Researcher: The target is the Fe-S cluster assembly iron-binding protein IscA from Pseudonocardiaceae: MLALTETAAEAISNILETNEMPEGSGLRIAATPNMAEEGLELSVAPNPAADDTVLEGGGAVIFLEPMAASALDDKVLDVERIPENESDGSGDEYRFAITPQSELQG

The starting nanobody, numbered sequentially along its chain, is: QLQLVESGGGLVQAGGSLRLSCTASGSFNSMGWFRQGPGKEREFVAVISSYDGNTYYVDSVKGRFTISRDNAKNTLYLQMNSLKSEDTAVYYCAATRGAYSFLQYWGKGTRVTVSS

The two are predicted to dock like this:
């Protein structure tokens, strides 16, 4: 199961709050067929899709598309906040990083 | 320079229809619509995923609004039917881009007024 750092959980909660998302909303993470080569799609959604896995922790709500759920099962999600210098006035950029749980410290 | 430009807003009678467009100057992942009514906070309306084309709507517009995207024209649409006075708002196009990152881009908005 995907694990979240405290920083990632806080960032996801802030994304949902800043976008004024309704109750039950989450950050949806979807994977392309070749995730290692093409990456992840991150978006806000008011509800999960039918086959999404729902994760909740530390105030964060995540909806994992089935391929993403499989690919991220043994991973830790962390985040770097990048200040609003290039934002169109809506907030900071959140850049997410994926590391194996076998490398987790503490 | 990435830009989102909305159009199609205007004055319409309750029960009427209106179609909003948002043209993007670059490539975006998900695209969606938010709105801000008079004296209210901005609220989510709809989003469409670039990955699987799934659409999501706030409950108050389900069955009345349809979001769609034409990737060849790099344009997002919101078809609004059965309009109500409560739909009066400035409608904003919003989008994200990049792998592994979340950064929301916003258009300038287009005004929709629904009269009784």
């Amino acid at each position: 199961m995907l694990a979240l750092t405290e920083t990632a959980a806080e960032a996801i909660s802030n994304i949902l709050e800043t976008n004024e998302m309704p109750e039950g909303s989450g950050l949806r993470i979807a994977a392309t067929p070749n995730m290692a080569e093409e990456g992840l799609e991150l978006s806000v959604a008011p509800n999960p899709a039918a086959d999404d896995t729902v994760l909740e922790g530390g105030g964060a709500v995540i909806f994992l598309e089935p391929m993403a759920a499989s690919a991220l099962d043994d991973k830790v999600l962390d985040v770097e906040r990048i200040p609003e210098n290039e934002s169109d006035g809506s907030g900071d950029e959140y850049r997410f990083a994926i590391t194996p749980q076998s490398e987790l410290q503490g | 320079q990435l830009q989102l430009v909305e159009s199609g807003g205007g004055l319409v009678q309750a029960g009427g229809s209106l179609r909003l467009s948002c043209t993007a100057s670059g490539s975006f992942n998900s695209m969606g619509w938010f709105r801000q009514g008079p004296g209210k906070e901005r609220e989510f309306v709809a989003v469409i995923s670039s990955y699987d084309g799934n659409t999501y709507y706030v409950d108050s517009v389900k069955g009345r609004f349809t979001i769609s995207r034409d990737n060849a024209k790099n344009t997002l649409y919101l078809q609004m039917n059965s309009l109500k006075s409560e739909d009066t708002a400035v409608y904003y196009c919003a989008a994200t881009r990049g792998a592994y990152s979340f950064l929301q881009y916003w258009g300038k908005g287009t005004r929709v007024t629904v009269s009784s």

Modeller: All structures and binding effects here are computed estimates, untested by experiment.

Researcher: Would ordering S30->K give me a better binder than I have now?

Modeller: No, a far worse one is predicted. S30, in CDR1, only grazes the target's E41, L42 and S43, and the mutant cannot be placed reliably. Lysine may be too long to fit against that strand.

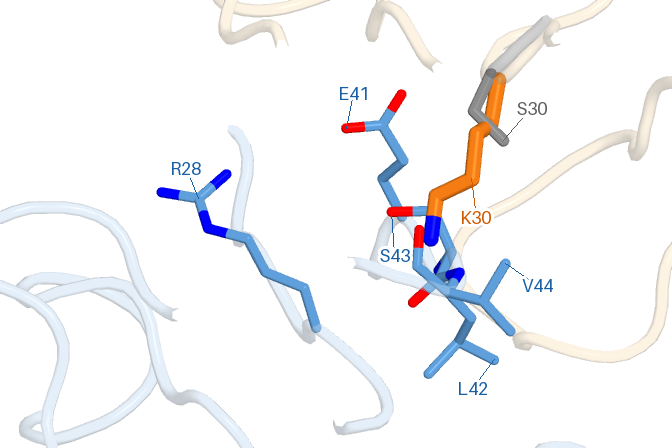
S30->K laid onto the earlier pose near target E41, L42 and S43, with the old side chain gray, the new one orange and target residues blue. These views use one predicted model apiece and draw its polar contacts as dashes; the text goes by what most predictions agree on, which may be fewer bonds.

Researcher: L103->F with Y105->R: good idea or bad idea for binding?

Modeller: Bad idea; predicted binding drops sharply. In CDR3, L103 rests against target S87 and E93, while Y105 brushes target D88. The mutant has no dependable binding pose, and neither replacement can be blamed alone.

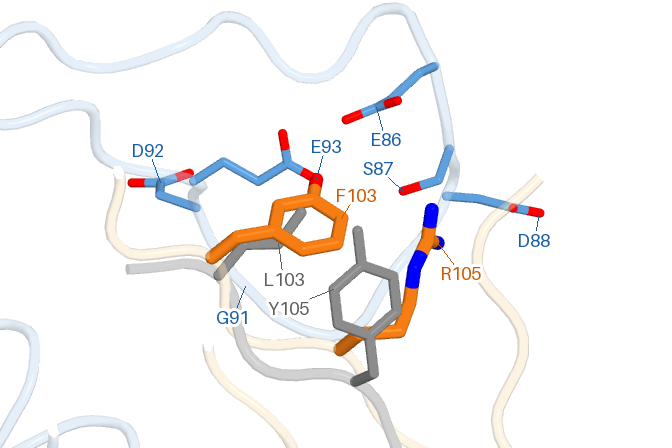
L103->F and Y105->R beside target S87, D88 and E93.

Researcher: How would F102->Y change the interaction with the target?

Modeller: It is expected to strengthen it, so this mutant becomes the incumbent. The CDR3 ring still lies against target I15, L27 and L42, and keeps its backbone hydrogen bond to target Y94. It trades contact with target S43 and V44 for packing against Y94 and a hydrogen bond to N19. The hydroxyl plausibly suits the polar rim of this hydrophobic patch.

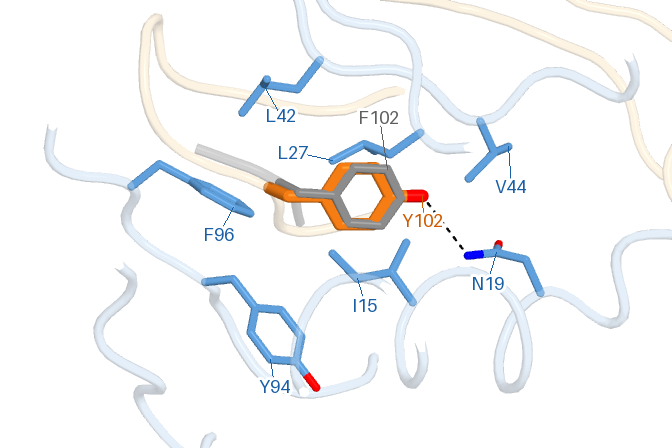
F102->Y among target I15, N19, L27, L42 and Y94.

Researcher: Is A99->Y something I'd regret ordering, binding-wise?

Modeller: Probably; modelled binding gets much worse. A99, in CDR3, makes a backbone hydrogen bond with target L40. Tyrosine spreads over target E38 through E41, and that bond shifts to the binder's Y100. The bulk may disturb how the loop sits, despite the added contact.

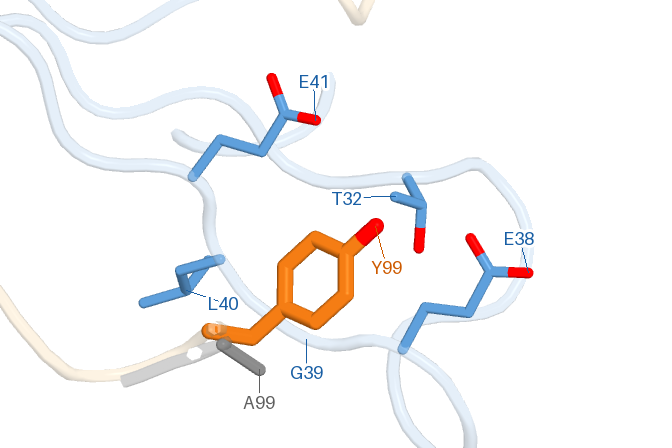
A99->Y beside target E38, G39, L40 and E41.

Researcher: Should S101->M be considered a downgrade from the incumbent?

Modeller: Yes, a predicted downgrade. Serine hydrogen-bonds to target E93, whereas methionine loses that bond and leans on target R95. A small polar group seems better suited to this charged stretch of strand.

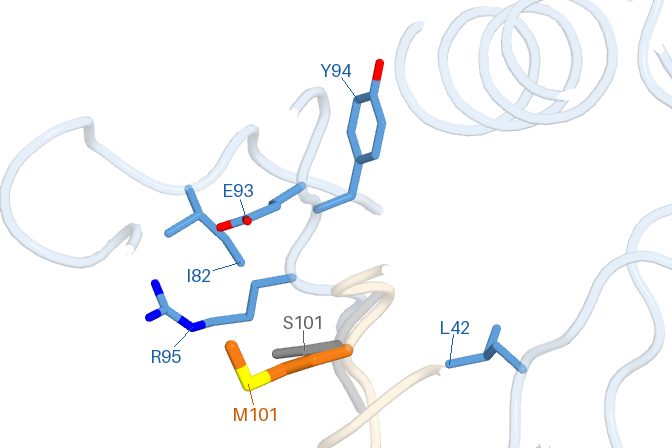
S101->M near target E93, Y94 and R95.

Researcher: Is the Y102->E mutant worse at binding than the incumbent?

Modeller: Yes, it is computed to be far worse. No trustworthy pose emerges, but the likely cost is removing the ring from target I15, L27, L42 and Y94 and offering that hydrophobic patch a charge.

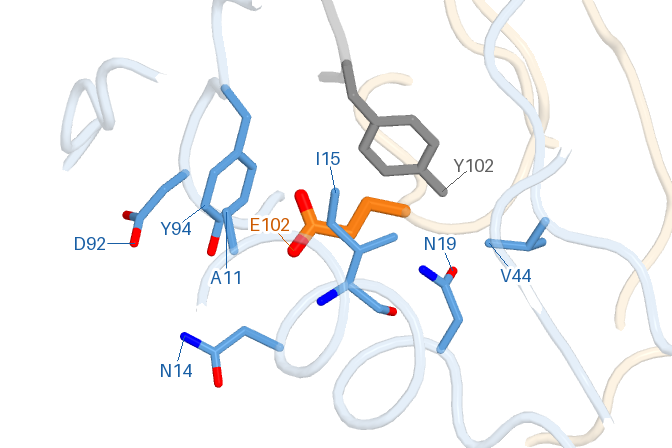
Y102->E laid onto the earlier pose near target I15, N19 and Y94.

Researcher: Would ordering S30->T with G98->A give me a better binder?

Modeller: No, the prediction is a much worse one. The incumbent's S30 sits against target E41 and S43, and its G98 skims target L40. Each replacement adds just a methyl group, so space may be tight, but the mutant's placement is uncertain and either could be responsible.

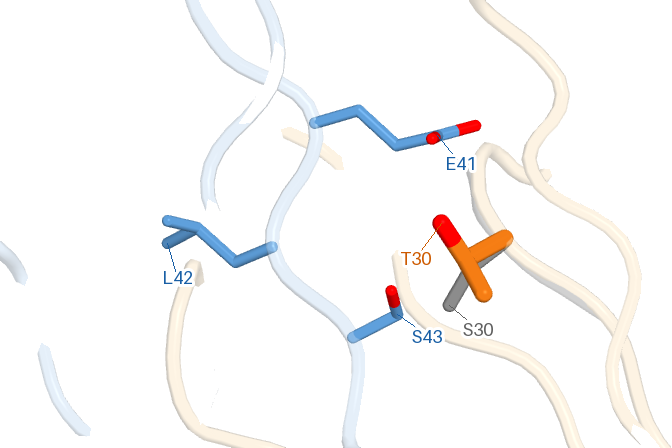
S30->T laid onto the earlier pose beside target E41, L42 and S43.

Researcher: S30->D: good idea or bad idea?

Modeller: Bad idea; expected affinity falls steeply. The complex cannot be modelled with confidence. Aspartate would bring extra bulk and a negative charge beside target E41, and since lysine also fares badly, size may matter more than charge.

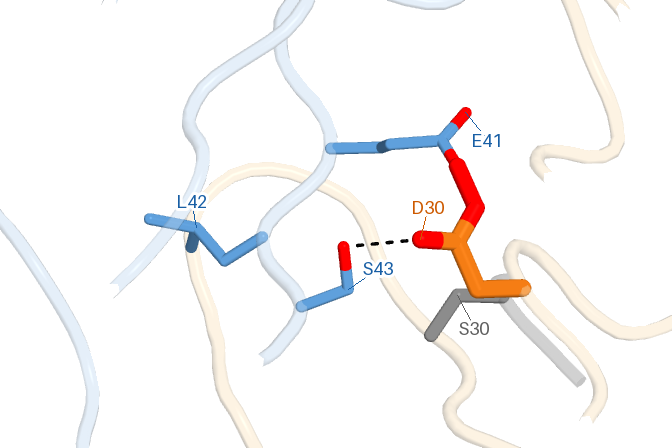
S30->D with target E41, L42 and S43.

Researcher: How would Y100->M change the interaction?

Modeller: It is predicted to weaken it. Y100 contacts target G39, L40 and I98 and hydrogen-bonds to the backbone of target M35. Methionine keeps the backbone pairing with target F96 and touches L40, A97 and I98, but loses M35 and G39. A ring probably fills this site better.

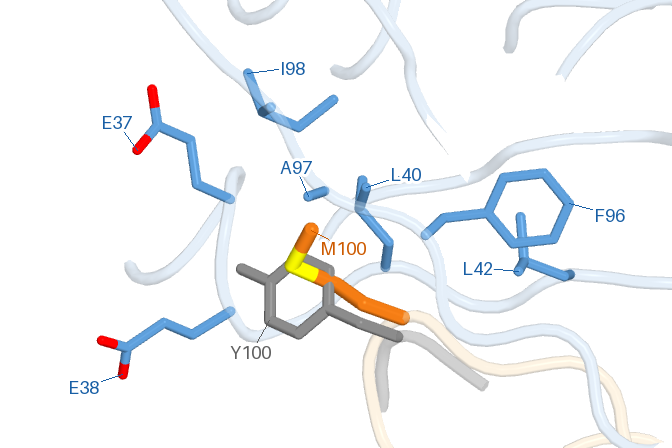
Y100->M near target L40, F96, A97 and I98.

Researcher: Would I regret ordering S50->Y?

Modeller: Not really; predicted binding is about the same. This CDR2 residue loses its side-chain hydrogen bond to target E41 but keeps the backbone one. The binder's S30 gains a backbone bond to that glutamate, which may compensate.

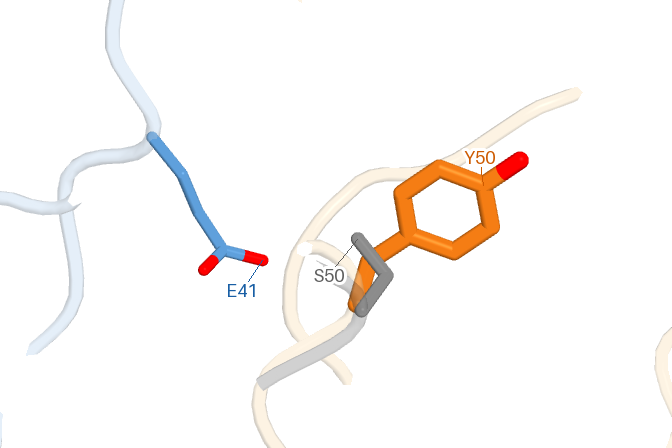
S50->Y beside target E41.

Researcher: Should A99->G count as a downgrade?

Modeller: No, it is a predicted upgrade and the new incumbent. The backbone hydrogen bond to target L40 persists, so the local contacts do not explain the gain. Glycine may let the loop settle more comfortably, which would fit tyrosine's poor showing here.

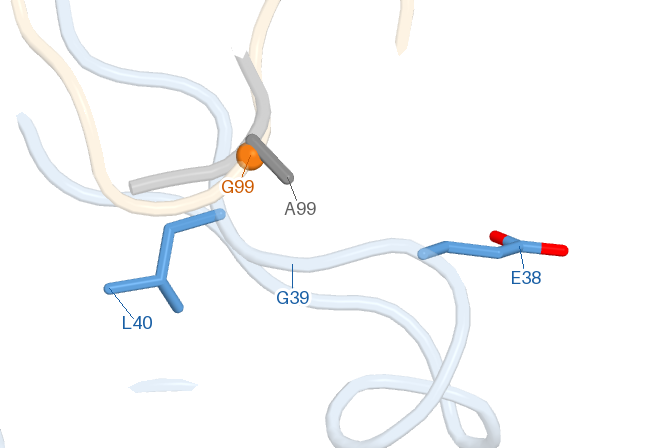
A99->G beside target E38, G39 and L40.

Researcher: With G99 in place, is Y102->E worse at binding than the incumbent?

Modeller: Yes, far worse again in the prediction, with no credible pose. Glutamate presumably still cannot replace a ring against the target's I15, L27 and L42.

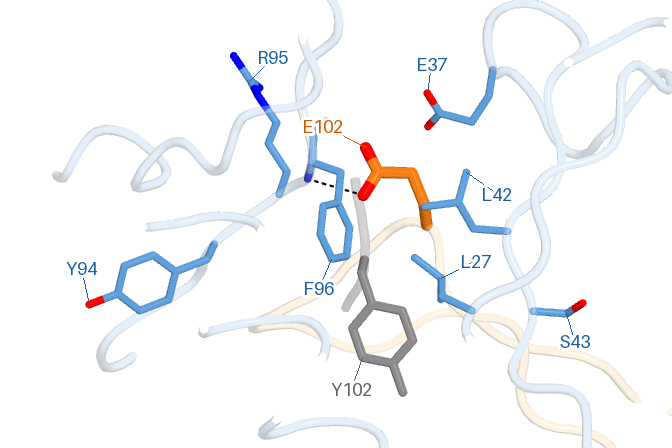
Y102->E with target L27, L42, Y94 and F96.

Researcher: Would Y102->P with Q104->Y give me a better binder?

Modeller: No, a far worse one is expected. Both original residues hydrogen-bond to N19 on a target helix, and the mutant's contacts are unresolved. Proline lacks both the aromatic ring and a backbone NH for strand pairing, though its effect cannot be separated from that of Q104->Y.

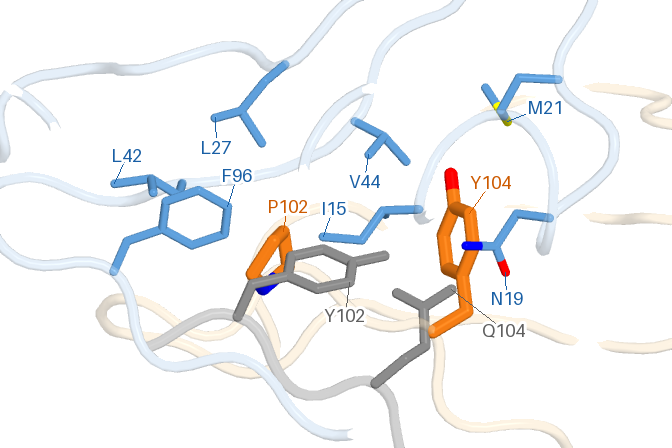
Y102->P and Q104->Y near target I15, N19, M21 and L42.

Researcher: L103->H: good or bad for binding?

Modeller: Neither, really. Modelled binding holds steady, and leucine stays. It touches target S87, D88, G89 and E93, while histidine touches E84, S90 and E93 and hydrogen-bonds to the G91 backbone. This polar target loop appears to accept either arrangement.

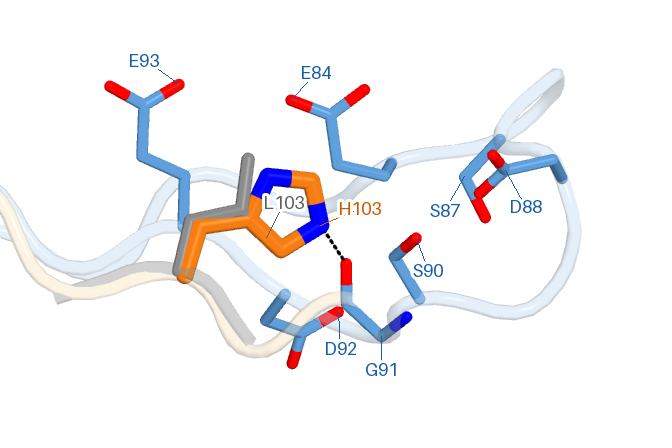
L103->H among target E84, S90, G91 and E93.

Researcher: How would Y56->F with L103->K change the interaction?

Modeller: They are predicted to strengthen it, and both carry forward. F56, at the edge of CDR2, loses tyrosine's hydrogen bond to target R28, but still lies against R28, A45, P46 and N47 and now reaches A49. K103 forms a salt bridge with target D88 and a hydrogen bond with S90. A positive charge plausibly suits that acidic loop, but neither replacement can take the credit alone.

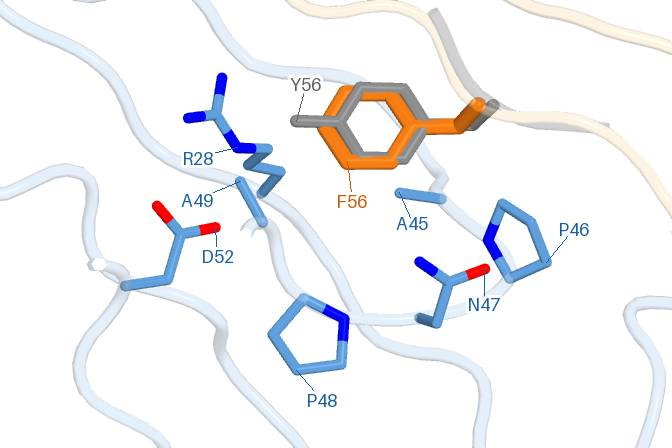
Y56->F beside target R28, A45, P46, N47 and A49.

Researcher: Is Y100->F with K103->H something I'd regret ordering?

Modeller: Not really; computed binding is essentially unchanged, and the incumbent stays. F100 keeps the ring contacts with target G39, L40 and I98 but loses the bond to M35. H103 gives up the salt bridge to target D88 and the bond to S90, bonding instead to the D92 backbone. Neither hydroxyl nor salt bridge looks essential, unless the replacements offset each other.

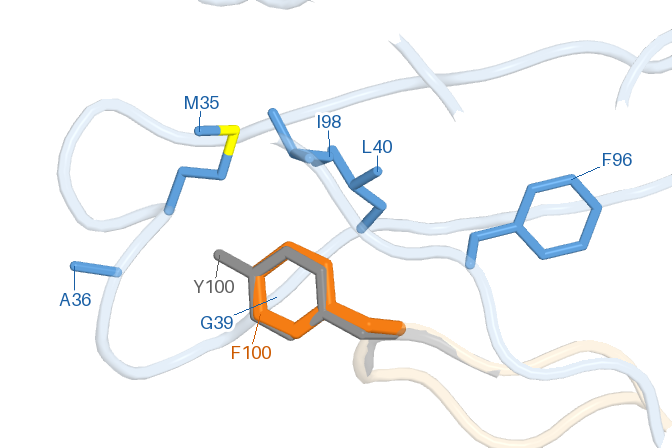
Y100->F near target M35, G39, L40 and I98.

Researcher: Should S49->K be considered a downgrade?

Modeller: Yes, according to the prediction. S49, in CDR2, hydrogen-bonds to target E41. Lysine bonds to the target's E41 backbone and to S43, but brings its charge near target R28, and the binder's S50 loses its side-chain bond. Repulsion and crowding may outweigh the new contacts.

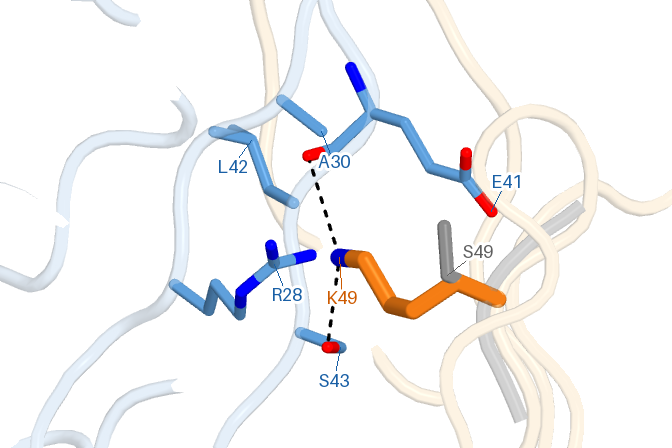
S49->K among target R28, E41 and S43.

Researcher: Is the T96->F mutant worse at binding than the incumbent?

Modeller: Yes, it is predicted to be worse. T96, at the base of CDR3, hydrogen-bonds to the backbone of target L42. Phenylalanine instead rests on target S43 and V44, apparently a poor exchange for satisfying that strand's backbone.

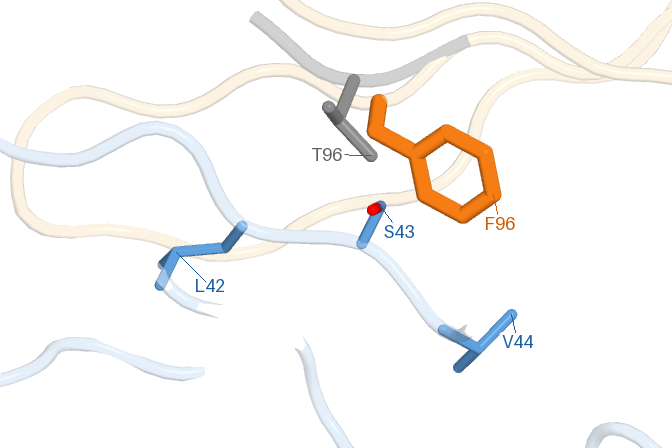
T96->F beside target L42, S43 and V44.

Researcher: Which design is best overall?

Modeller: The one carrying Y56->F, A99->G, F102->Y and L103->K. Its interface is confidently modelled, and it is predicted to bind far better than the start: QLQLVESGGGLVQAGGSLRLSCTASGSFNSMGWFRQGPGKEREFVAVISSYDGNTFYVDSVKGRFTISRDNAKNTLYLQMNSLKSEDTAVYYCAATRGGYSYKQYWGKGTRVTVSS

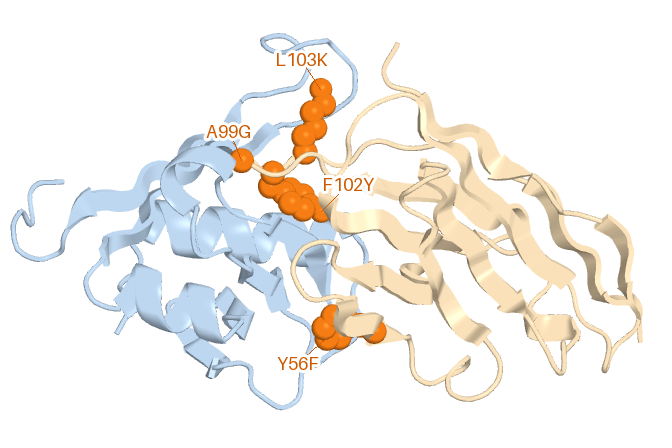
The whole final complex, with the target pale blue, the binder pale orange and side chains that differ from the start as orange spheres.

Researcher: What does this target want from a binder?

Modeller: The predictions favor a CDR3 whose backbone pairs with target L40, Y94 and F96, with aromatic rings at binder positions 100 and 102. Tyrosine does best at 102, over target I15, L27 and L42, although its bond to N19 is absent from the final model. Glycine is preferred at 99, and small hydroxyl-bearing residues at 30, 49, 96 and 101, facing the target's E41 to S43 strand and E93.

Phenylalanine at binder position 56, near target P46, and lysine at 103, near target D88, are favored as a pair, though 103 also accepts histidine and 50 accepts tyrosine. The predictions argue against larger or charged side chains at 30 and 49, bulky rings at 96 and 99, methionine at 100 or 101, and giving up the aromatic ring at 102.